The target is an arylacetamide deacetylase from Pentapetalae, a large group of flowering plants. The site combines a hydrophobic strand at its amino terminus, the loops and helices that follow, and a largely helical patch near its carboxyl terminus.

Target sequence: MLLLFLLTTGKLRSTLSQPHMKIQWLLSNGIASHSNGDGPEPWLNNHADFHRVFLGGDSSGANIAHNLAMAAGNPETGLDIGLLGIALVHPYFWGSVPIGSEAGYPDDKFLVNRGYVDRVWPFICPSNPDNDDPRVNPVAEGAPSLAGLGCKRVLVCVAEHDVLKDRGRLYYEALSRSGWMGVAEIFETRGEHHGFHCYFLEREKSKELTQRLAAFYKTDAPRF

The starting design is a minibinder of 63 residues: MKKGKIHIFKYDDEKEIEERMEEEEKSKYDIVIFPIYEPSEPVDKEELERIKKFLERLLEVLI

Predicted structure:
């Protein structure tokens, strides 16, 4: 099994105007060059199962994992990484029109609130500051069909008190209705906030999420 | 017992990635972290360490 975990560290600023292109280049040269077992990296050739490649990410890393999987499903991109699945933990998706509980989040109670999230994408991508850009809103009108997602399995994880939760649910529902030829799963954690599994590693809810992710990867993992 | 290790790529330069991947210990990794850094943004080391600890526990459950 080869698990690639995509994360963005620090404050997101200005580079996400072309984030998937830079990551596509790194993944195309790194993983795709190894898909036949003759790539330049001996440790990937010797120890990786290129039939069982997963992308994982949380928050903005989950957004990038989704957009890479869309690119992998589009033959025009030339990205041929053979993804089996993606795990999207508390994914960063948004939109210009509030949905569900988004209007009910107080601006002053959380580090991440609706007012903050409205400003993130315009800050990251000033060339197209629209929160309905398909890179941040994959279910927007005119967005590429989710049926084209270039993997076979998706796990979406959401947290009850995460401002992003309803965008994660909407993504799961839209993917499930798209005619996509794969299996979508959703895992909801009650009583927890965005990124709780990293901030509060010892909580039972964090252990449950860790076990759920492991079960997702293990269903298609090599036997021990 | 399966030996699992976590490798963290700090660079978006292909040459630096190649130089770091020549070490014998890299041939034993089951999980590869690909952190994406903004060249103009500071690295949040505390966030990175929290994520690393989470991934180490995920690896323990996978084994």
């Amino acid at each position: 099994m080869l698990l690639l975990f995509l994360l963005t560290t620090g404050k997101l600023r200005s580079t996400l105007s072309q984030p998937h292109m830079k990551i596509q280049w790194l993944l195309s040269n790194g993983i795709a060059s190894h898909s036949n077992g003759d790539g330049p990296e001996p440790w990937l050739n010797n120890h990786a199962d290129f039939h069982r490649v997963f992308l994982g990410g949380d928050s903005s890393g989950a957004n990038i994992a989704h957009n890479l999987a869309m690119a992998a499903g589009n033959p025009e991109t030339g990205l041929d990484i053979g993804l089996l699945g993606i795990a999207l933990v508390h994914p960063y998706f948004w939109g210009s029109v509030p949905i569900g509980s988004e209007a009910g989040y107080p601006d002053d109670k959380f580090l991440v609130n609706r007012g903050y999230v409205d400003r993130v994408w315009p800050f990251i991508c000033p060339s197209n500051p629209d929160n309905d850009d398909p890179r941040v809103n994959p279910v927007a009108e005119g967005a590429p069909s989710l049926a084209g997602l270039g993997c076979k399995r998706v796990l979406v994880c959401v947290a009850e008190h995460d401002v992003l939760k309803d965008r994660g649910r909407l993504y799961y529902e839209a993917l499930s209705r798209s005619g996509w030829m794969g299996v979508a799963e959703i895992f909801e954690t009650r009583g927890e906030h965005h990124g709780f599994h990293c901030y509060f590693l010892e909580r039972e809810k964090s252990k449950e999420l860790t076990q759920r992710l492991a079960a997702f990867y293990k269903t298609d993992a090599p036997r021990f | 017992m399966k030996k699992g290790k976590i490798h963290i790529f700090k660079y978006d330069d292909e040459k630096e990635i190649e130089e770091r991947m020549e070490e014998e210990e890299k041939s034993k990794y089951d999980i590869v972290i690909f952190p994406i850094y903004e060249p103009s943004e500071p690295v949040d080391k505390e966030e990175l360490e929290r994520i690393k600890k989470f991934l180490e526990r995920l690896l323990e459950v996978l084994i």

Every structure and every verdict on binding here comes from computation, with no experiment behind it. Each round makes substitutions in the reference, the best design so far, and the variant replaces it only if predicted to bind better.

Round 1 changes aspartate 44 to tyrosine and phenylalanine 54 to glutamine, and predicted affinity falls relative to the reference. The binder's Asp44 has no stable contact, but Phe54, in its second helix, rests against the target's His197, Cys198, Leu201 and Leu213. The variant cannot be placed reliably on the target. A polar amide probably suits this mostly nonpolar patch less than an aromatic ring does, though the two substitutions are not separated.

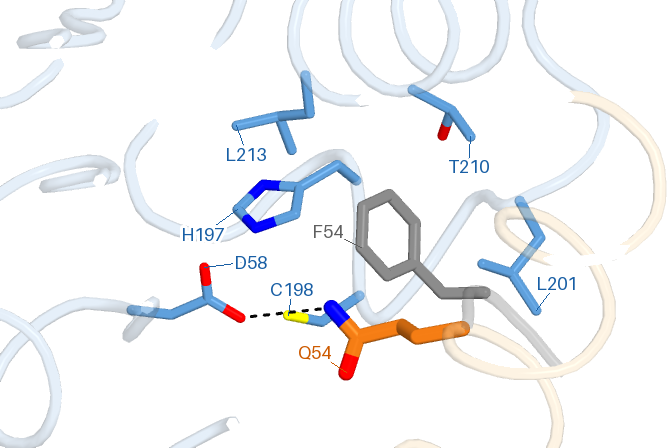
Phenylalanine 54 (gray) to glutamine (orange), with the target's His197, Cys198, Leu201 and Leu213 in blue. Throughout, dashed lines are the polar contacts of just the one model drawn; the text follows the consensus of the predictions, so the two can differ.

In round 2, the binder is changed by glutamate 41 to leucine, isoleucine 51 to lysine and leucine 58 to tyrosine. Modelled binding is impaired. In the reference, these positions meet the target's Lys11, its Leu7, and its Thr210, Leu213 and Ala214, respectively. The variant's placement is uncertain. A charge beside a leucine or a bulky ring against the target's helix could each be responsible, as could the loss of the glutamate.

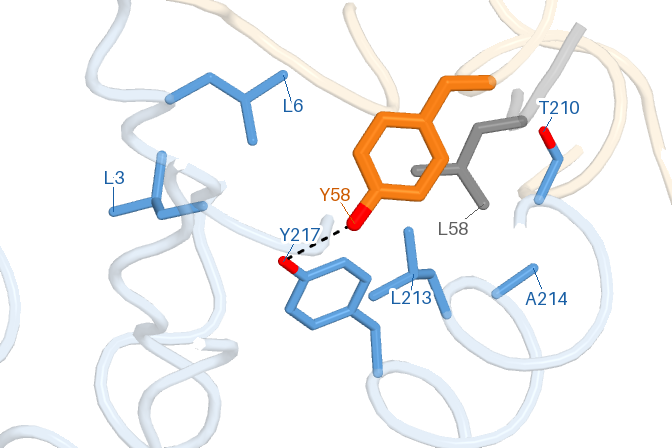
Leucine 58 to tyrosine, near the target's Thr210, Leu213, Ala214 and Tyr217.

Round 3 takes leucine 48 to histidine, after which predicted binding is on par with the reference. The binder's Leu48, in the second helix, has no lasting contact to lose, which may explain the tolerance. The variant has no dependable pose, however, so the histidine's role is unknown. The reference stays.

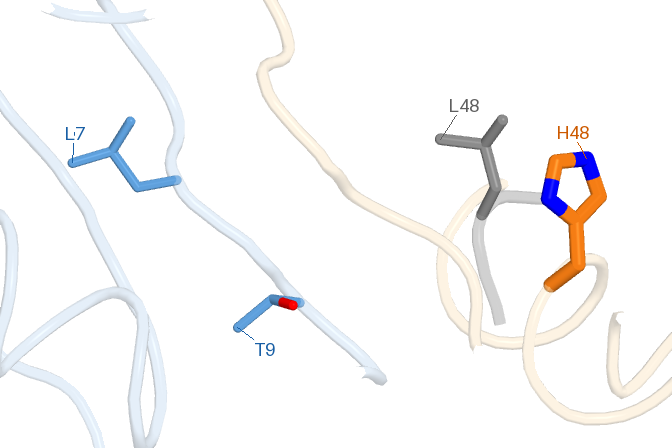
Leucine 48 to histidine, with the target's Leu7 and Thr9.

As far as computed binding goes, round 4's aspartate 12 to asparagine is neutral. In a binder loop, the aspartate only grazes the target's Lys22, and the asparagine finds no regular partner. The binder shifts, bringing its Met21 and Tyr29 to the target's His47, and its Tyr29 to the target's Leu2 as well. New contacts need not mean a better design, and this one is set aside.

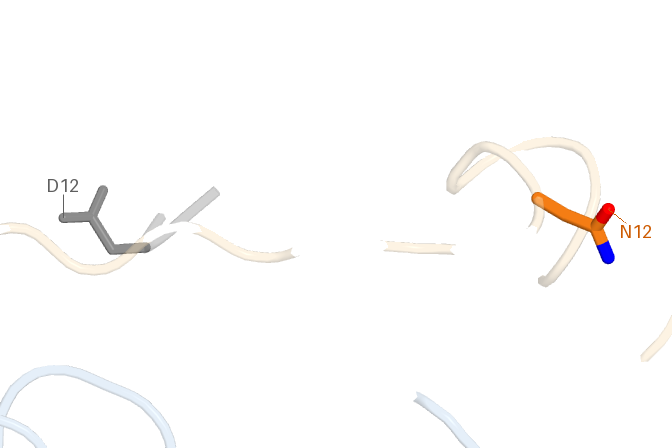
Aspartate 12 to asparagine, with the old binder overlaid on the new pose and no target residue near enough to draw.

For the round 5 variant, methionine 21 to leucine with glutamate 47 to asparagine, predicted affinity stays level. Met21, in the binder's first helix, lies against the target's Glu41, Trp43 and Leu44, and leucine gives up those contacts. Binder position 47 trades a faint touch on the target's Thr9 and Gly10 for one on its Tyr199. As the pose shifts, the binder's Val32 moves a backbone hydrogen bond from the target's Leu3 to its Leu2. Gains and losses may cancel, and neither substitution is kept.

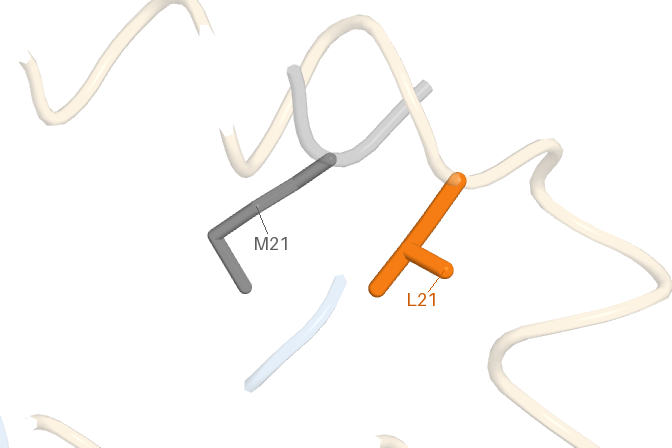
Methionine 21 to leucine, with the old binder overlaid on the new pose and no target residue within drawing range.

Round 6 alters valine 32 to glutamate, arginine 57 to methionine and leucine 62 to tryptophan. What follows is weaker predicted binding, with no trustworthy pose. In the reference, the binder's Val32 pairs with the target's strand and touches its Leu2, Leu4 and Trp43, an unwelcoming setting for a carboxylate. The binder's Arg57 forms a salt bridge with the target's Glu202, while its Leu62 fits against the target's Met1, Ala214 and Lys218, where tryptophan may be too large. Blame cannot be assigned to any one change.

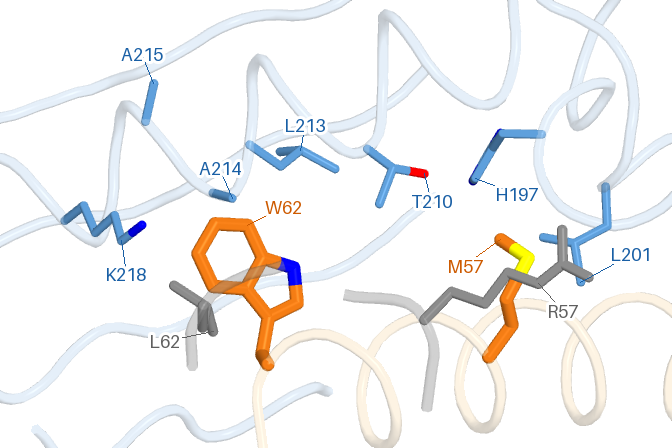
Leucine 62 to tryptophan and arginine 57 to methionine, overlaid on the earlier pose beside the target's Leu201, Ala214 and Lys218.

After round 7's phenylalanine 54 to asparagine and leucine 62 to tyrosine, binding is expected to be worse than that of the reference. Both substitutions alter the face of the second helix that covers the target's carboxyl-terminal patch, and the variant's position is unresolved. The result fits a need for a hydrophobic residue at binder position 54, although the larger tyrosine may contribute.

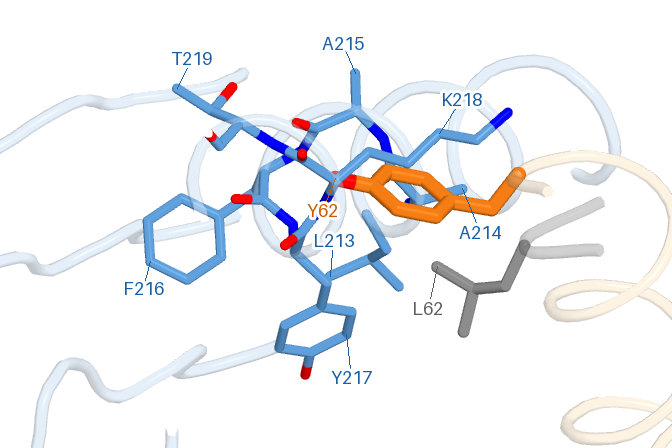
Leucine 62 to tyrosine, overlaid on the earlier pose near the target's Ala214, Tyr217 and Lys218.

Round 8 brings glutamate 25 to lysine and serine 27 to asparagine, a pair that is beneficial for predicted binding. In the binder's first helix, Glu25 has no settled partner, whereas Lys25 reaches the target's His34. In the next loop, the backbone hydrogen bond from binder position 27 to the target's His47 disappears, and the pose shifts, parting the binder's Ile31 from the target's Leu3. Lysine's long reach may help, but neither substitution is tested alone. This variant becomes the reference.

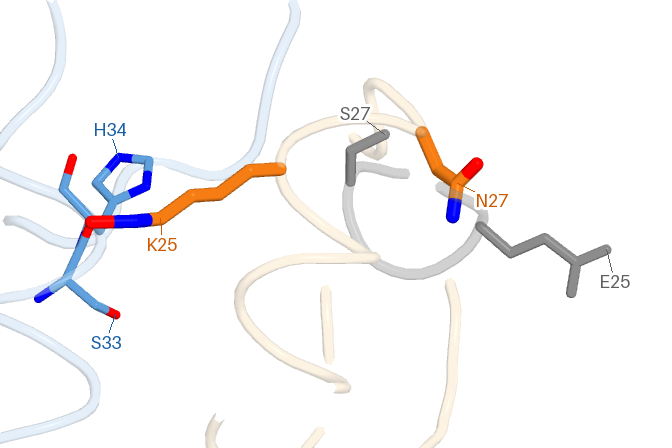
Glutamate 25 to lysine and serine 27 to asparagine, with the old binder overlaid on the new pose near the target's Ser33 and His34.

Round 9 combines tyrosine 37 to phenylalanine, serine 40 to leucine and phenylalanine 54 to glutamate. Predicted affinity falls sharply. The binder's Tyr37 and Ser40 merely brush the target's Leu7 and Leu12, respectively, while its Phe54 still occupies the patch around the target's Leu201 and Leu213. No reliable pose emerges, but the cost of burying a charge there is a likely explanation.

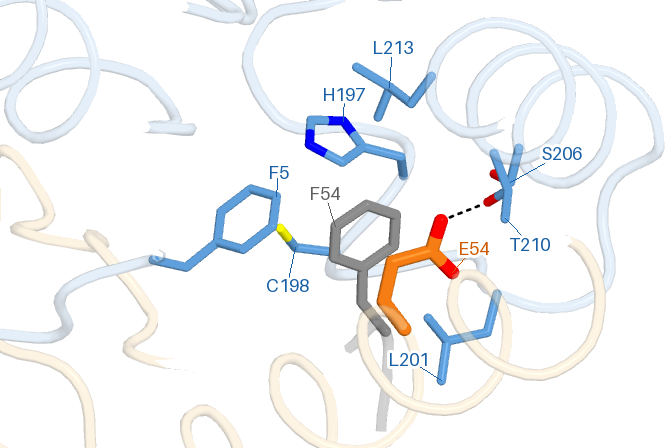
Phenylalanine 54 to glutamate, among the target's His197, Cys198, Leu201 and Leu213.

In round 10, the binder is changed by proline 35 to alanine. Modelled binding is greatly enhanced. Local contacts do little to explain this: the proline, in the binder's second strand, skims the target's Phe5 and Leu7, and the alanine skims its Leu6. Elsewhere, the binder's Tyr11 gains contact with the target's Ile64, and its Glu14 forms a salt bridge with the target's Lys22. Proline restricts the backbone and lacks an amide hydrogen, so removing it may let the strand relax and the binder seat better. The alanine is carried forward.

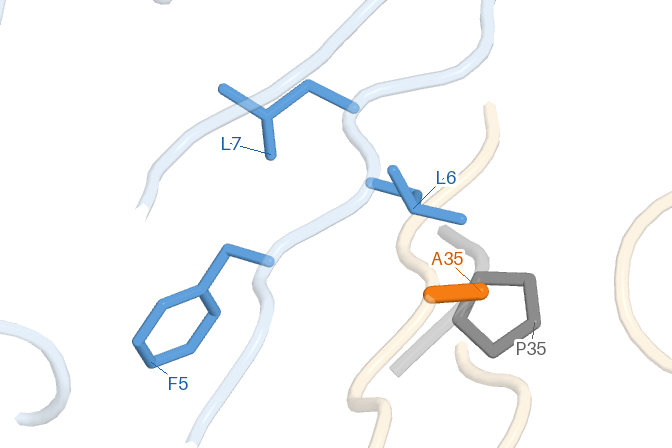
Proline 35 to alanine, beside the target's Phe5, Leu6 and Leu7.

Round 11 changes tyrosine 11 to leucine, glutamate 18 to leucine and glutamate 38 to aspartate. Predicted binding is better than that of the reference. The binder's Leu11, in a loop, keeps only the target's Lys22 and Ile23 from the tyrosine's wider set of neighbours. Position 18, in the binder's first helix, leaves the target's Trp43 for its Trp25, Leu26 and Asn29, a largely nonpolar surface that should suit leucine.

The binder's Glu38 lies against the target's His20 and Ile23, whereas the shorter Asp38 hydrogen bonds to its Ser14 and Thr15, including the threonine's backbone. Better hydrophobic packing and better polar pairing could both contribute, and all three substitutions enter the reference.

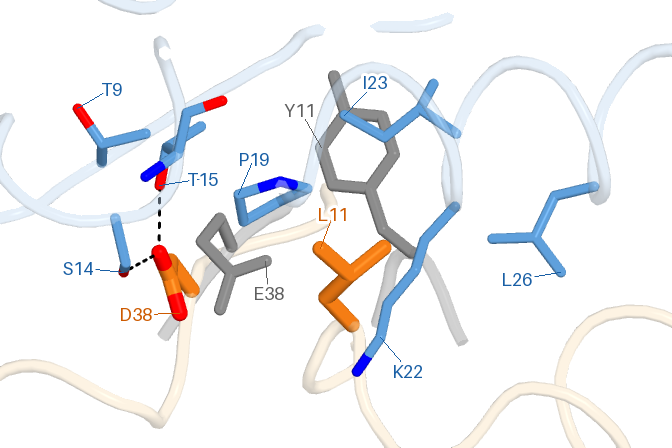
Glutamate 38 to aspartate and tyrosine 11 to leucine, with the target's Ser14, Thr15, Lys22 and Ile23.

For computed binding, round 12's valine 61 to glutamate is neutral. Near the end of the binder's second helix, either residue rests on the target's Gln211 and Ala214 and makes a backbone hydrogen bond to its Lys218. That bond needs no particular side chain, and the charge can perhaps remain in water. Contacts added elsewhere bring no net gain, so valine stays.

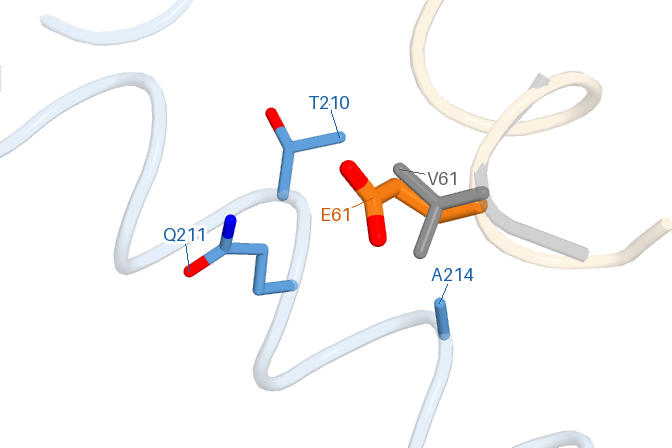
Valine 61 to glutamate, next to the target's Thr210, Gln211 and Ala214.

For the round 13 variant, with methionine 21 to glutamate, glutamate 41 to asparagine and proline 42 to isoleucine, predicted affinity drops steeply. The binder's Met21 now sits against the target's Gly30 and Phe50, and glutamate leaves them for its Trp43. The binder's Glu14 and Leu18 also lose the target's Leu26, suggesting that the charge unsettles the first helix. At binder position 41, a hydrogen bond to the backbone of the target's Lys11 survives, while another moves from its Arg13 to its Leu12. Binder position 42 has no steady contact either way, though losing proline could loosen the loop. These possible causes remain entangled.

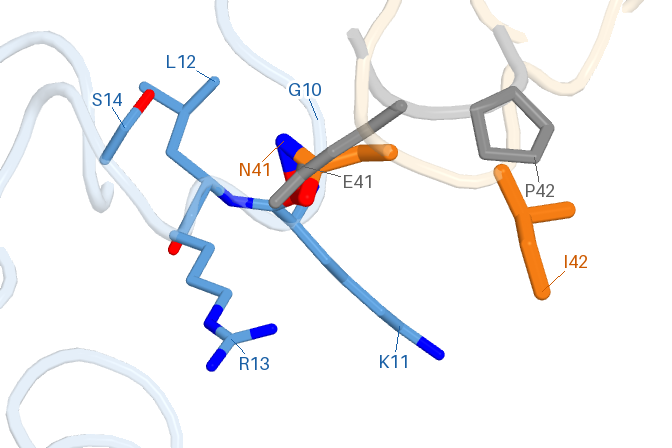
Glutamate 41 to asparagine and proline 42 to isoleucine, along the target's Lys11, Leu12 and Arg13.

Round 14 changes methionine 21 to phenylalanine and tyrosine 29 to asparagine, with no net effect on predicted binding. The binder's Phe21 retains the target's Gly30 and Phe50 and adds its Ile31, so this spot appears to accept another large hydrophobic residue. Binder position 29 stays out of regular contact, and the binder's Asp38 loses a hydrogen bond to the target's Thr15. The reference is unchanged.

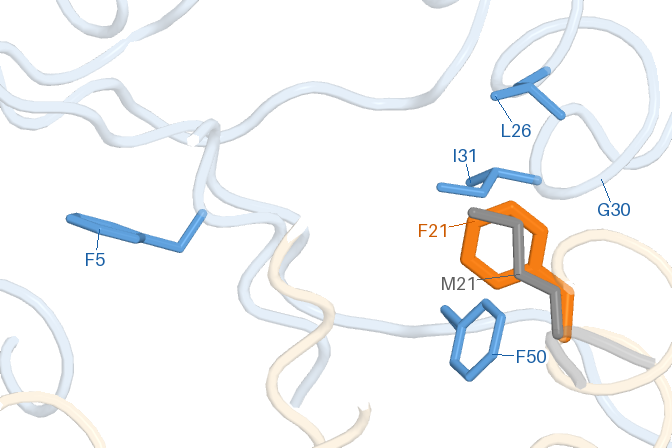
Methionine 21 to phenylalanine, with the target's Gly30, Ile31 and Phe50.

Round 15 repeats methionine 21 to phenylalanine and tyrosine 29 to asparagine, adding arginine 57 to asparagine. Expected binding is on par with the reference, which is retained. The binder's Asn57 loses the salt bridge to the target's Glu202 and only just reaches its Leu201 and Thr210. Comparison with round 14 suggests that this bridge contributes little, as is common for ion pairs exposed to water.

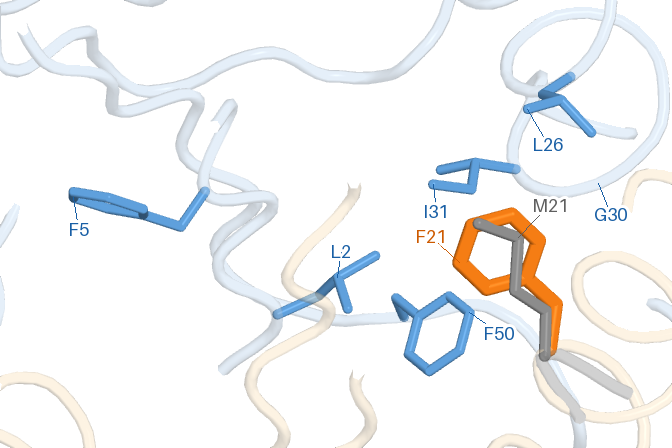
Methionine 21 to phenylalanine in this variant, near the target's Leu26, Gly30, Ile31 and Phe50.

Round 16 takes glutamate 14 to proline and lysine 25 to threonine, which together are detrimental to modelled binding. In the reference, the binder's Lys25 hydrogen bonds to the backbone of the target's Gly30 and Ala48 and lies along its Ala48 and Phe50. The shorter threonine touches only the target's Asp49. The binder's Pro14 keeps the target's Leu26 and adds its Trp25, but proline can strain a helix. Either lost reach or strain could explain the decline.

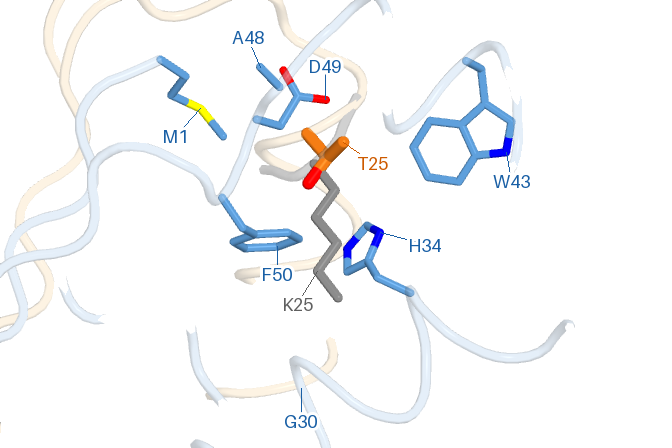
Lysine 25 to threonine, with the target's Gly30, Ala48, Asp49 and Phe50.

The best design overall is the one from round 11, predicted to bind far better than the start, with a confidently modelled interface. It carries tyrosine 11 to leucine, glutamate 18 to leucine, glutamate 25 to lysine, serine 27 to asparagine, proline 35 to alanine and glutamate 38 to aspartate.

Final sequence: MKKGKIHIFKLDDEKEILERMEEEKKNKYDIVIFAIYDPSEPVDKEELERIKKFLERLLEVLI

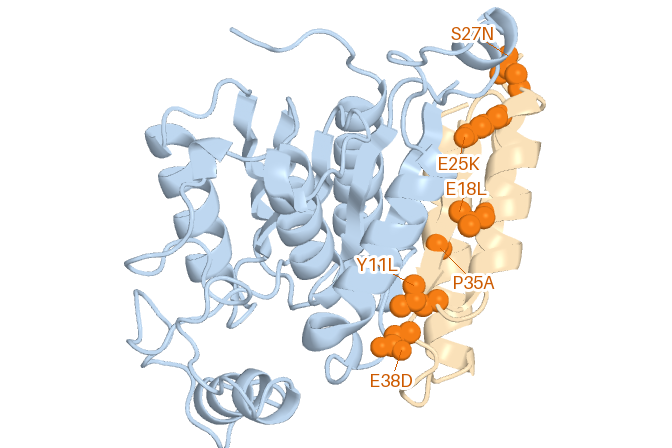
The final complex, with the target pale blue, the binder pale orange and the side chains that differ from the start as orange spheres.

Against this target, the predictions favor hydrophobic faces on both binder helices, supported by a polar loop. The binder's Phe54, Leu58 and Leu62 cover the target's patch between His197 and Lys218. Its Leu11, Ile17 and Leu18 meet the target's helix from Lys22 to Asn29, while methionine or phenylalanine at binder position 21 and a long lysine at 25 engage the area around the target's Gly30 and Phe50. The binder's Asp38, Ser40 and Glu41 supply hydrogen bonds to the target's stretch from Lys11 to Thr15. Alanine in place of proline at binder position 35 is the one gain traced to a single substitution, while positions 57 and 61 show some tolerance.

The predictions disfavor polar or charged residues at binder position 54, glutamate at 21 or 32, lysine at 51, bulky aromatics at 58 or 62, proline at 14 and a short side chain at 25. Each of these cautions rests on substitutions made in combination, and the one at position 54 has the most repeated support.